Designing a minibinder against an antibiotic biosynthesis monooxygenase

The starting design is a helical minibinder of 70 residues, and the prediction finds no settled way for it to sit on its target, an antibiotic biosynthesis monooxygenase from Alphaproteobacteria. Every structure and outcome here is computed, and none has been checked by experiment.

Target sequence: MPGTHDAARSGPSMTGNSAFVVIAEFRVKPGMVDAFIELAHIDADGSVANEAGCRSFEILATEDDPESLVLYEVYDDRAAFELHLQQPHFFTFRDGVLAVQVSEPTVRFFTRLG

Starting binder: QEERERLEREFDEVLEKNPDDIEKLEELFRKLIRLDNPAESFIQQFEKAAEKGNKPLLRAFIKIAPEELQ

Here is the predicted structure of the unmutated complex.
Amino acid sequence: MPGTHDAARSGPSMTGNSAFVVIAEFRVKPGMVDAFIELAHIDADGSVANEAGCRSFEILATEDDPESLVLYEVYDDRAAFELHLQQPHFFTFRDGVLAVQVSEPTVRFFTRLG
Amino acid sequence: QEERERLEREFDEVLEKNPDDIEKLEELFRKLIRLDNPAESFIQQFEKAAEKGNKPLLRAFIKIAPEELQ
Repeated sequence: MPGTHDAARSGPSMTGNSAFVVIAEFRVKPGMVDAFIELAHIDADGSVANEAGCRSFEILATEDDPESLVLYEVYDDRAAFELHLQQPHFFTFRDGVLAVQVSEPTVRFFTRLG
Repeated sequence: QEERERLEREFDEVLEKNPDDIEKLEELFRKLIRLDNPAESFIQQFEKAAEKGNKPLLRAFIKIAPEELQ
């Protein structure tokens, strides 16, 4: 039976399976969906590439409602999300999306339990 | 104000007549952003590019924005 793995290297983490999840739903102006997607990719790619605490950042199109776009973001914890709010790629998205959104997004926060 | 209007007219003319001249549109965009309302200038010109469906220009503006809007 294998049992020689050194668990001391895994480090303690009470939040290994838990995460801080952000779901942001945008209503996008007619004709502006492609522009939204370009902005969202900058934020997504920058977050995954440059933020150790960003586990994933997905851009979702709503089935049968092409002007409803959803960002599904997973962070280590709330502090990681707060650091995300200070990044240049977030500022680019925040400012650019004002040109293409119909109204303020609906943003909801979750603790992922498993 | 007069400089902003001149730059906006030039930007609009290039976007209409030479939409593939990304370098010139970037130059004009940087000049507009560096006036007194960078965020508003970004939003306005980005919206124009989006209305035209000019994806290369949208990408160019997005790359410029982090440097200019901080």

Each trial changes the current lead, initially this starting design, and is judged against it.

Trial 1, F46Y/I62T, ranks worse. Both changes add a hydroxyl at a hydrophobic position, in the binder's third and fourth helices respectively. Neither version docks reliably, so contacts cannot explain the loss.

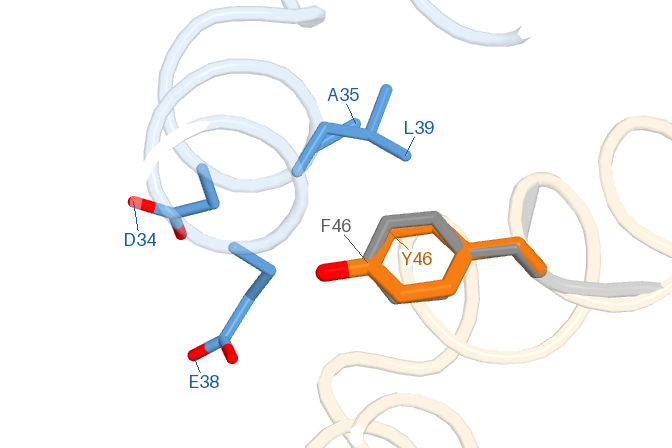
F46Y near the target's Ala35 and Leu39, with the old binder overlaid on the new pose; old side chains are gray, new ones orange and target residues blue. Dashes in these pictures mark polar contacts in a single prediction; the discussion ignores those that don't recur across predictions.

Trial 2, F42Y/L58I/R59L, also comes out behind. It adds a hydroxyl in the third helix, while reshaping a leucine and removing a positive charge in the fourth. The placement remains uncertain.

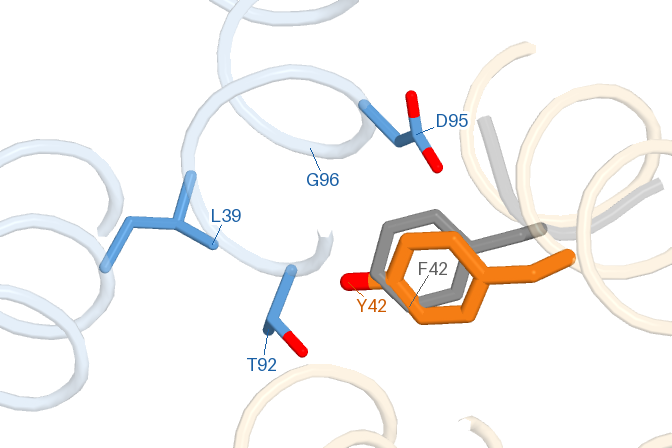
F42Y with the target's Leu39, Thr92, Asp95 and Gly96.

With L58V alone in trial 3, predicted binding is weaker. Valine is shorter than leucine and less favorable in a helix, but there is no dependable interface to interpret.

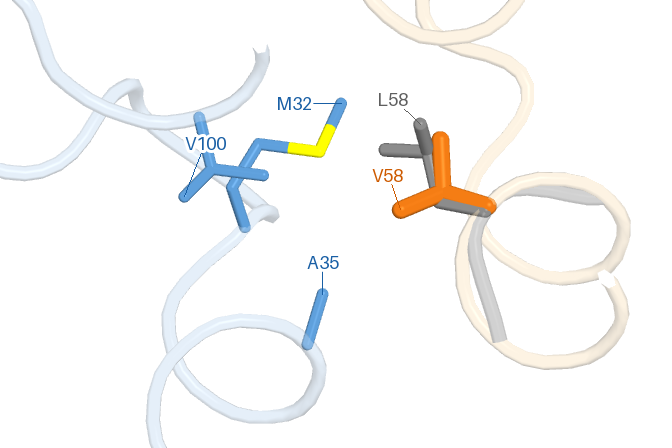
L58V near the target's Met32, Ala35 and Val100, with the old binder overlaid on the new pose.

Trial 4, E47F, ranks worse. Trading an acid for an aromatic ring on the third helix leaves the binder without a defined site.

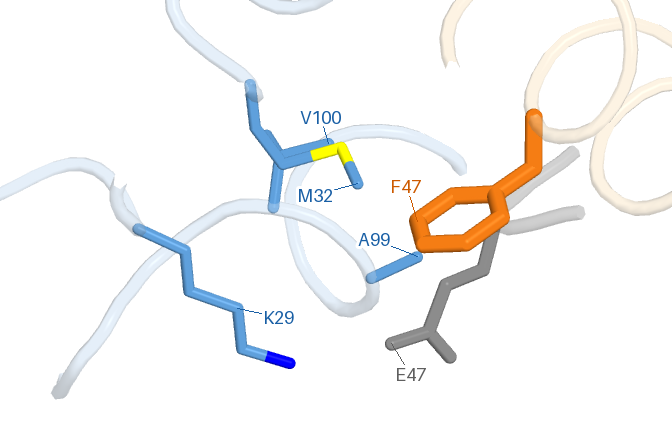
E47F with the target's Lys29, Met32, Ala99 and Val100.

In trial 5, Q70N leaves the ranking about level. The binder's terminal amide side chain becomes one carbon shorter, and docking is still unresolved.

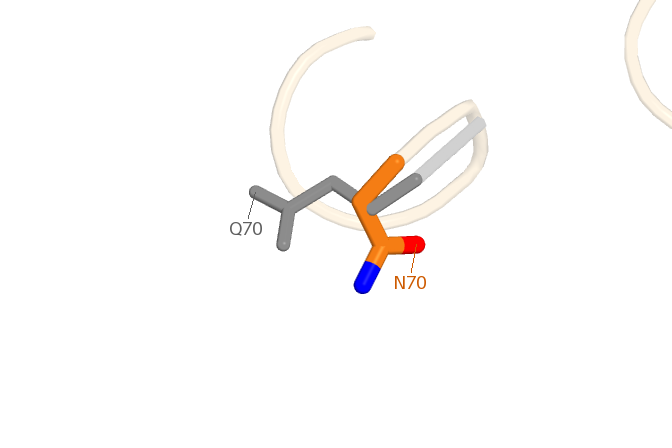
Q70N, with the old binder overlaid on the new pose and no target residue close enough to draw.

Trial 6, I43A/P66I, makes little difference either. Trimming a third-helix side chain and replacing a fourth-helix proline yields no convincing pose, so the starting design remains the current lead.

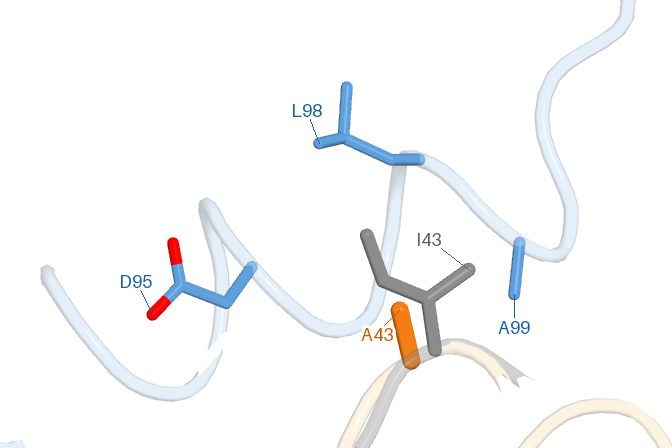
I43A with the target's Asp95, Leu98 and Ala99.

Trial 7, A39R, comes out ahead, and the binder now has a credible pose. Its new third-helix arginine lies against the target's Asp95 and forms a salt bridge that alanine could not make. That pairing plausibly helps fix the placement, despite the like charge of the target's Arg94 nearby. A39R is carried forward.

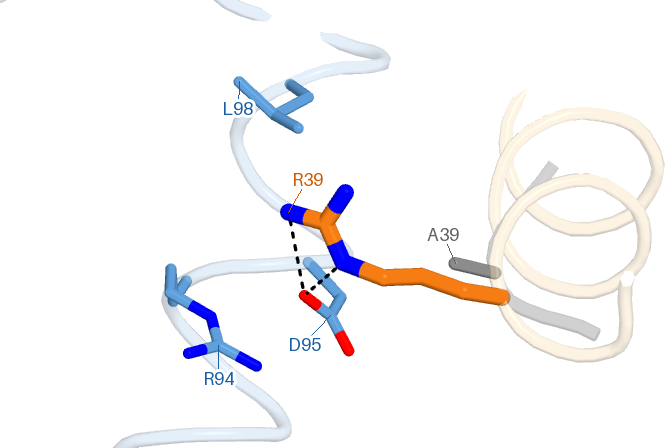
A39R with the target's Arg94, Asp95 and Leu98.

Trial 8, R59G, ranks far worse. The binder's Arg59 had rested on the target's Glu38 and paired with its charge, and with glycine there is no longer a trustworthy pose. Losing the salt bridge may be compounded by glycine loosening the fourth helix.

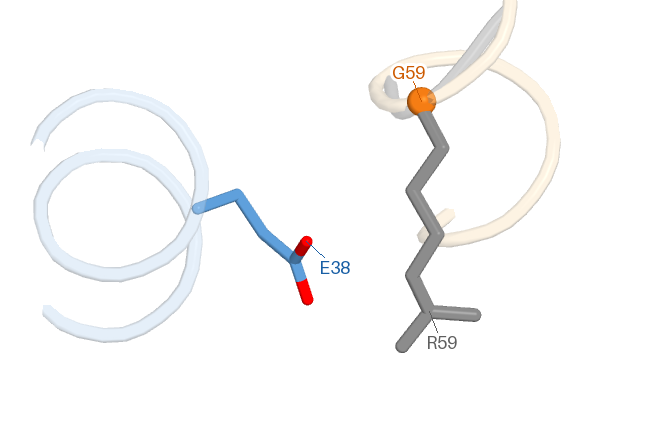
R59G near the target's Glu38, with the variant overlaid on the earlier design's pose.

With R39K in trial 9, the modelled interface deteriorates. Lysine keeps the packing and salt bridge with the target's Asp95 and is still near Arg94. The binder's Glu47 shifts from the target's Ala99 to Met32, but these contacts do not clearly account for the decline.

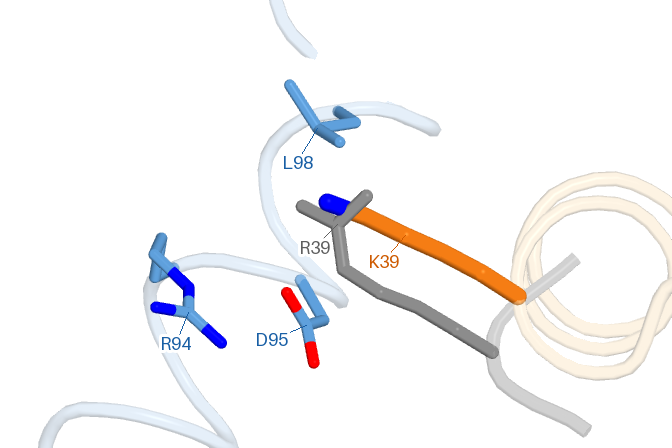
R39K with the target's Arg94, Asp95 and Leu98.

Trial 10, F42Y/L58V/P66H, makes predicted binding much stronger. The binder's Tyr42 keeps phenylalanine's packing on the target's Asp95 and Gly96 and adds a hydrogen bond to the Thr92 backbone. Val58 touches the target's Glu38 as well as Ala35. Where proline only grazed the target, His66 settles against its Pro88 and His89 and hydrogen bonds to Thr92.

The binder's Gln70 also reaches the target's Pro88, while Arg59 keeps its salt bridge with Glu38 but loses the packing. The new hydrogen bonds are an attractive explanation, though no change is isolated here. All three are kept, including L58V, which ranked worse on the undocked starting design.

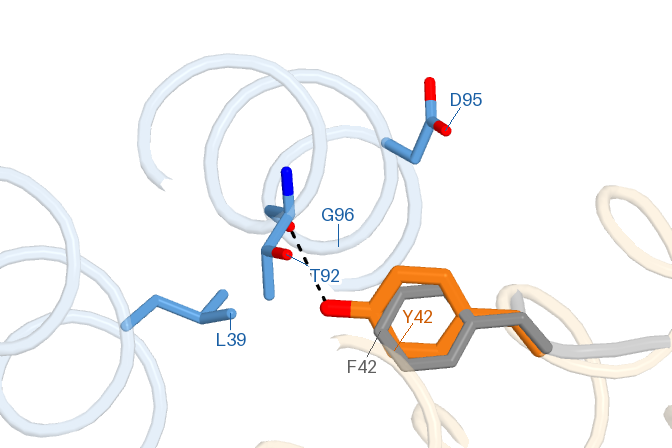
F42Y with the target's Leu39, Thr92, Asp95 and Gly96.

Trial 11, Q44K, ranks better. Neither glutamine nor lysine at this third-helix position makes lasting contact with the target, although the binder's His66 now also packs against the target's Thr92. The benefit is presumably indirect, perhaps through overall charge, and Lys44 joins the current lead.

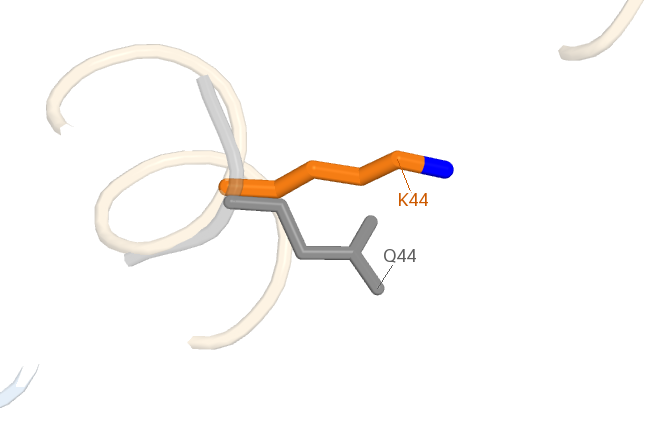
Q44K, with no target residue close enough to draw.

Trial 12, Y42R/F46A/R59N, falls far behind, and the docking becomes uncertain again. The binder gives up Tyr42's ring and its bond to the target's Thr92, Phe46's packing on the target's Leu39 and Gly96, and Arg59's salt bridge to Glu38. Any of these losses could matter, and the earlier R59G result makes the last a likely contributor.

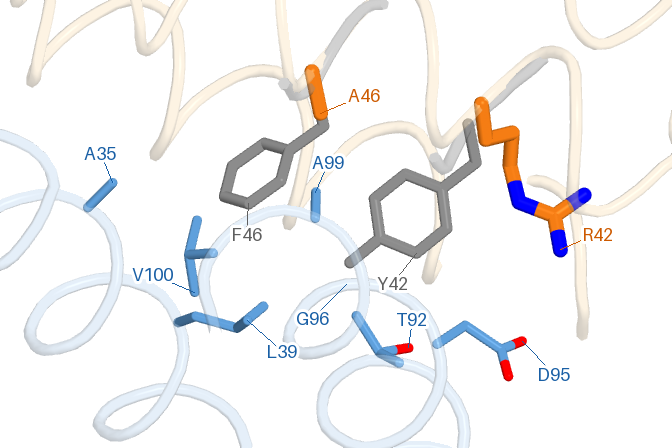
Y42R and F46A near the target's Leu39, Thr92, Asp95 and Gly96, with the variant overlaid on the earlier design's pose.

With F61I/Q70N in trial 13, the modelled interface improves. Binder position 61, in the fourth helix, stays clear of the target with either side chain. Gln70 touched only the target's Pro88, whereas Asn70 adds Phe91 and a hydrogen bond to Thr92. The binder's Phe46 also extends its packing to the target's Ala35, Ala99 and Val100. The shorter amide seems to suit this pose, but F61I could be adjusting how the helices sit, so the credit cannot be divided. Both are carried forward.

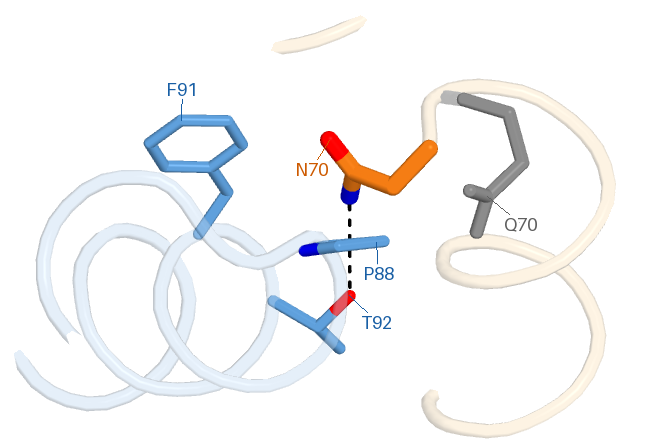
Q70N with the target's Pro88, Phe91 and Thr92.

Trial 14, R39A/H66I, gives much weaker predicted binding. Ala39 scarcely reaches the target's Asp95, and the salt bridge is gone. Ile66 covers the same target residues as histidine but cannot hydrogen bond to Thr92, and the binder's Asn70 loses its bond there too. New packing by the binder's Ile43 and Lys63 does not compensate, which suggests that the polar contacts supply something shape alone cannot.

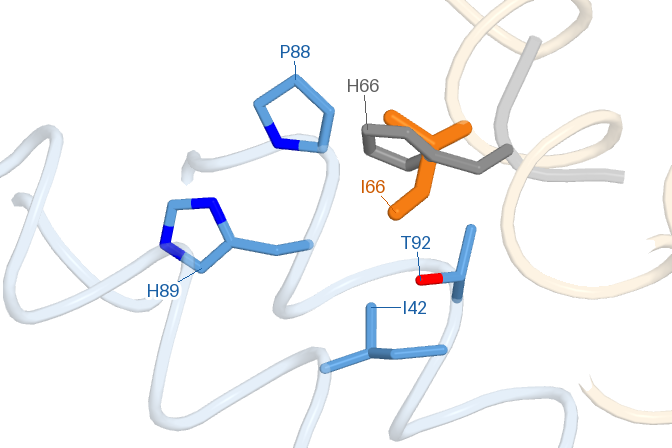
H66I with the target's Ile42, Pro88, His89 and Thr92.

Trial 15, I43V/F46L/N70V, ranks worse. Val43 keeps isoleucine's contact with the target's Ala99 and adds Leu98, while Leu46 no longer reaches the target's Ala35 or Val100. Val70 only brushes the target's Pro88, giving up asparagine's packing on Phe91 and hydrogen bond to Thr92.

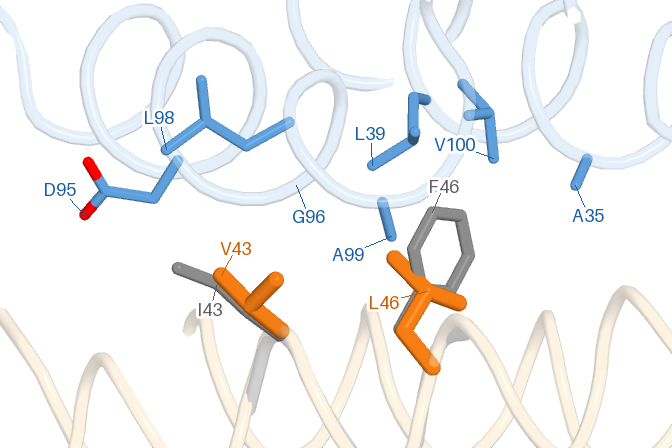
F46L and I43V with the target's Ala35, Leu39, Gly96, Leu98, Ala99 and Val100.

Trial 16 takes F46L alone, and predicted binding is essentially unchanged. Leucine again misses the target's Ala35 and Val100 but still covers Leu39, Gly96 and Ala99, which appears sufficient. The previous loss therefore probably involves N70V or I43V, with the missing hydrogen bond the more obvious suspect. The current lead keeps Phe46.

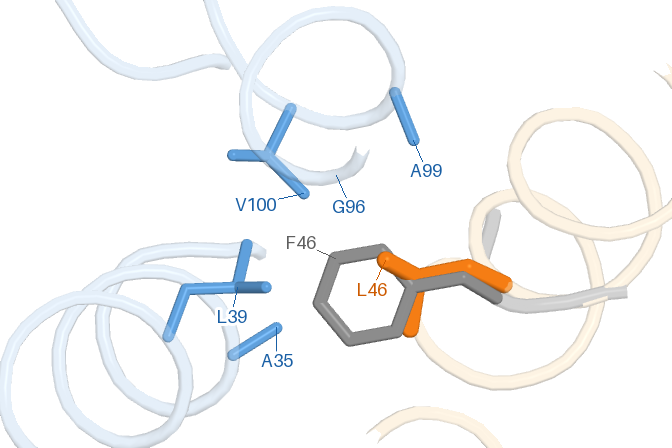
F46L with the target's Ala35, Leu39, Gly96, Ala99 and Val100.

With I62Y in trial 17, the modelled interface deteriorates sharply. The binder's Ile62 fits against the target's Glu38, Leu39 and Ile42. Tyrosine leaves Glu38, reaches Thr92 and hydrogen bonds to the backbone of the target's His89. Meanwhile the binder's Phe46, Val58 and Asn70 lose their hold on the target's Ala99, Ala35 and Phe91 respectively. The ring is probably too bulky for this central position, disturbing more than its new bond repays.

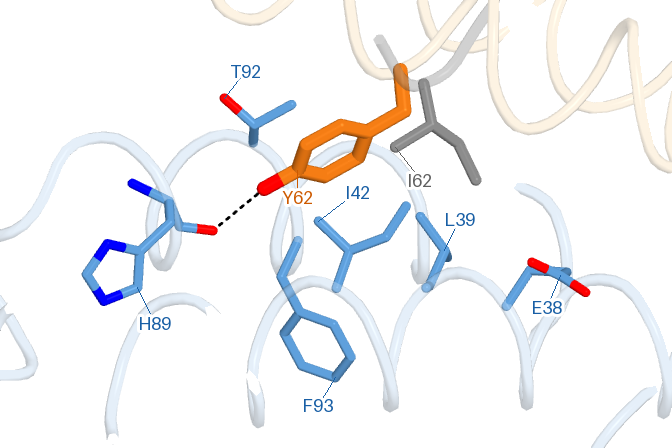
I62Y with the target's Glu38, Leu39, Ile42, His89, Thr92 and Phe93.

Trial 18, R39K/N70Q, comes out about even and is not kept. Lys39 preserves the salt bridge to the target's Asp95, while Gln70 retains only the contact with Pro88. Since R39K ranked worse earlier, its cost seems to depend on context, and asparagine's bond to the target's Thr92 is apparently not always needed.

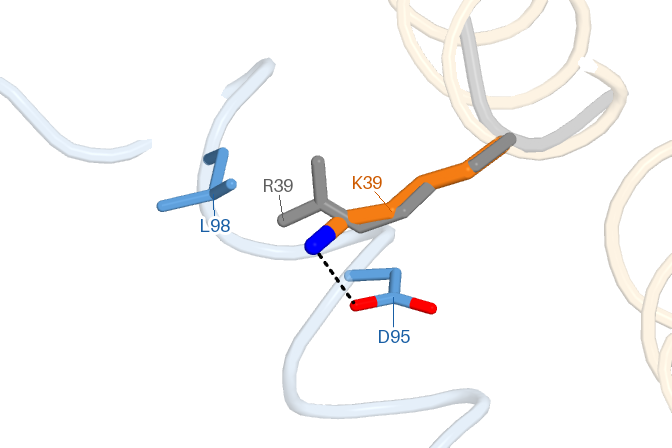
R39K with the target's Asp95 and Leu98.

Trial 19, A50I, ranks far worse. Both side chains touch the target's Met32, but with isoleucine the rest of the third helix shifts its contacts. The binder's Glu47 loses its salt bridge to the target's Lys29, Phe46 leaves Ala35, and Ile43 moves from Ala99 to Asp95. Tyr42 gains a hydrogen bond to the target's Gly96 backbone, yet the overall picture suggests crowding where a methyl group had fitted.

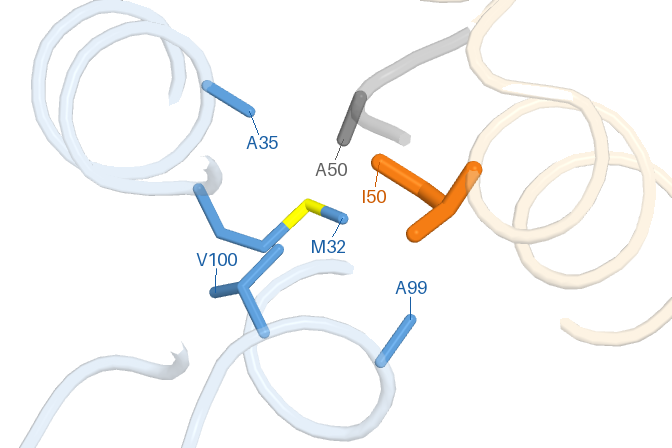
A50I with the target's Met32, Ala35, Ala99 and Val100.

The best design overall is the one from trial 13, carrying A39R/F42Y/Q44K/L58V/F61I/P66H/Q70N. It ranks far above the start and has a confidently predicted interface.

Final binder: QEERERLEREFDEVLEKNPDDIEKLEELFRKLIRLDNPRESYIKQFEKAAEKGNKPLVRAIIKIAHEELN

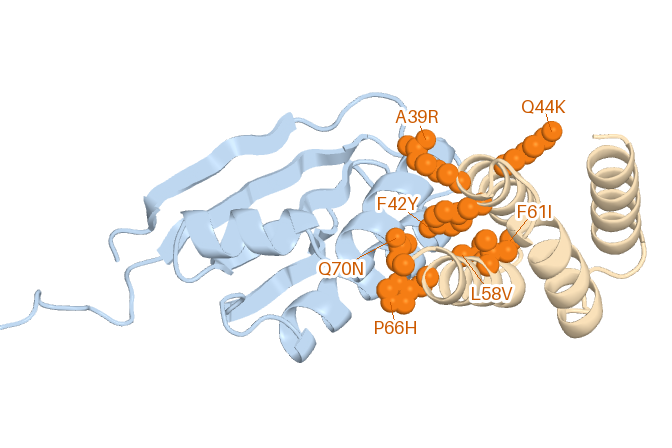
The final complex, with the target pale blue, the binder pale orange and the side chains that differ from the start as orange spheres.

For this target, the predictions favor a pair of binder helices with a hydrophobic center and charged edges. In the center, Phe or Leu at binder position 46 covers the target's Leu39, Gly96 and Ala99, and Ile62 fits against its Leu39 and Ile42. Ile43 and Val58 add packing on the target's Ala99 and Ala35. At the edges, the models favor positive side chains at binder positions 39 and 59, most consistently arginine, to meet the target's Asp95 and Glu38, while the binder's Glu47 pairs with Lys29.

Around the target's Thr92, the better-ranked designs offer side chains that both pack and hydrogen bond: Tyr42 and His66, with weaker evidence for Asn70. Lys44 helps in the prediction without a steady contact. The things to avoid are removing either positive charge, stripping the hydrogen-bonding groups that face the target's Thr92, and adding bulk at binder positions 50 or 62, where alanine and isoleucine already appear to fill the space.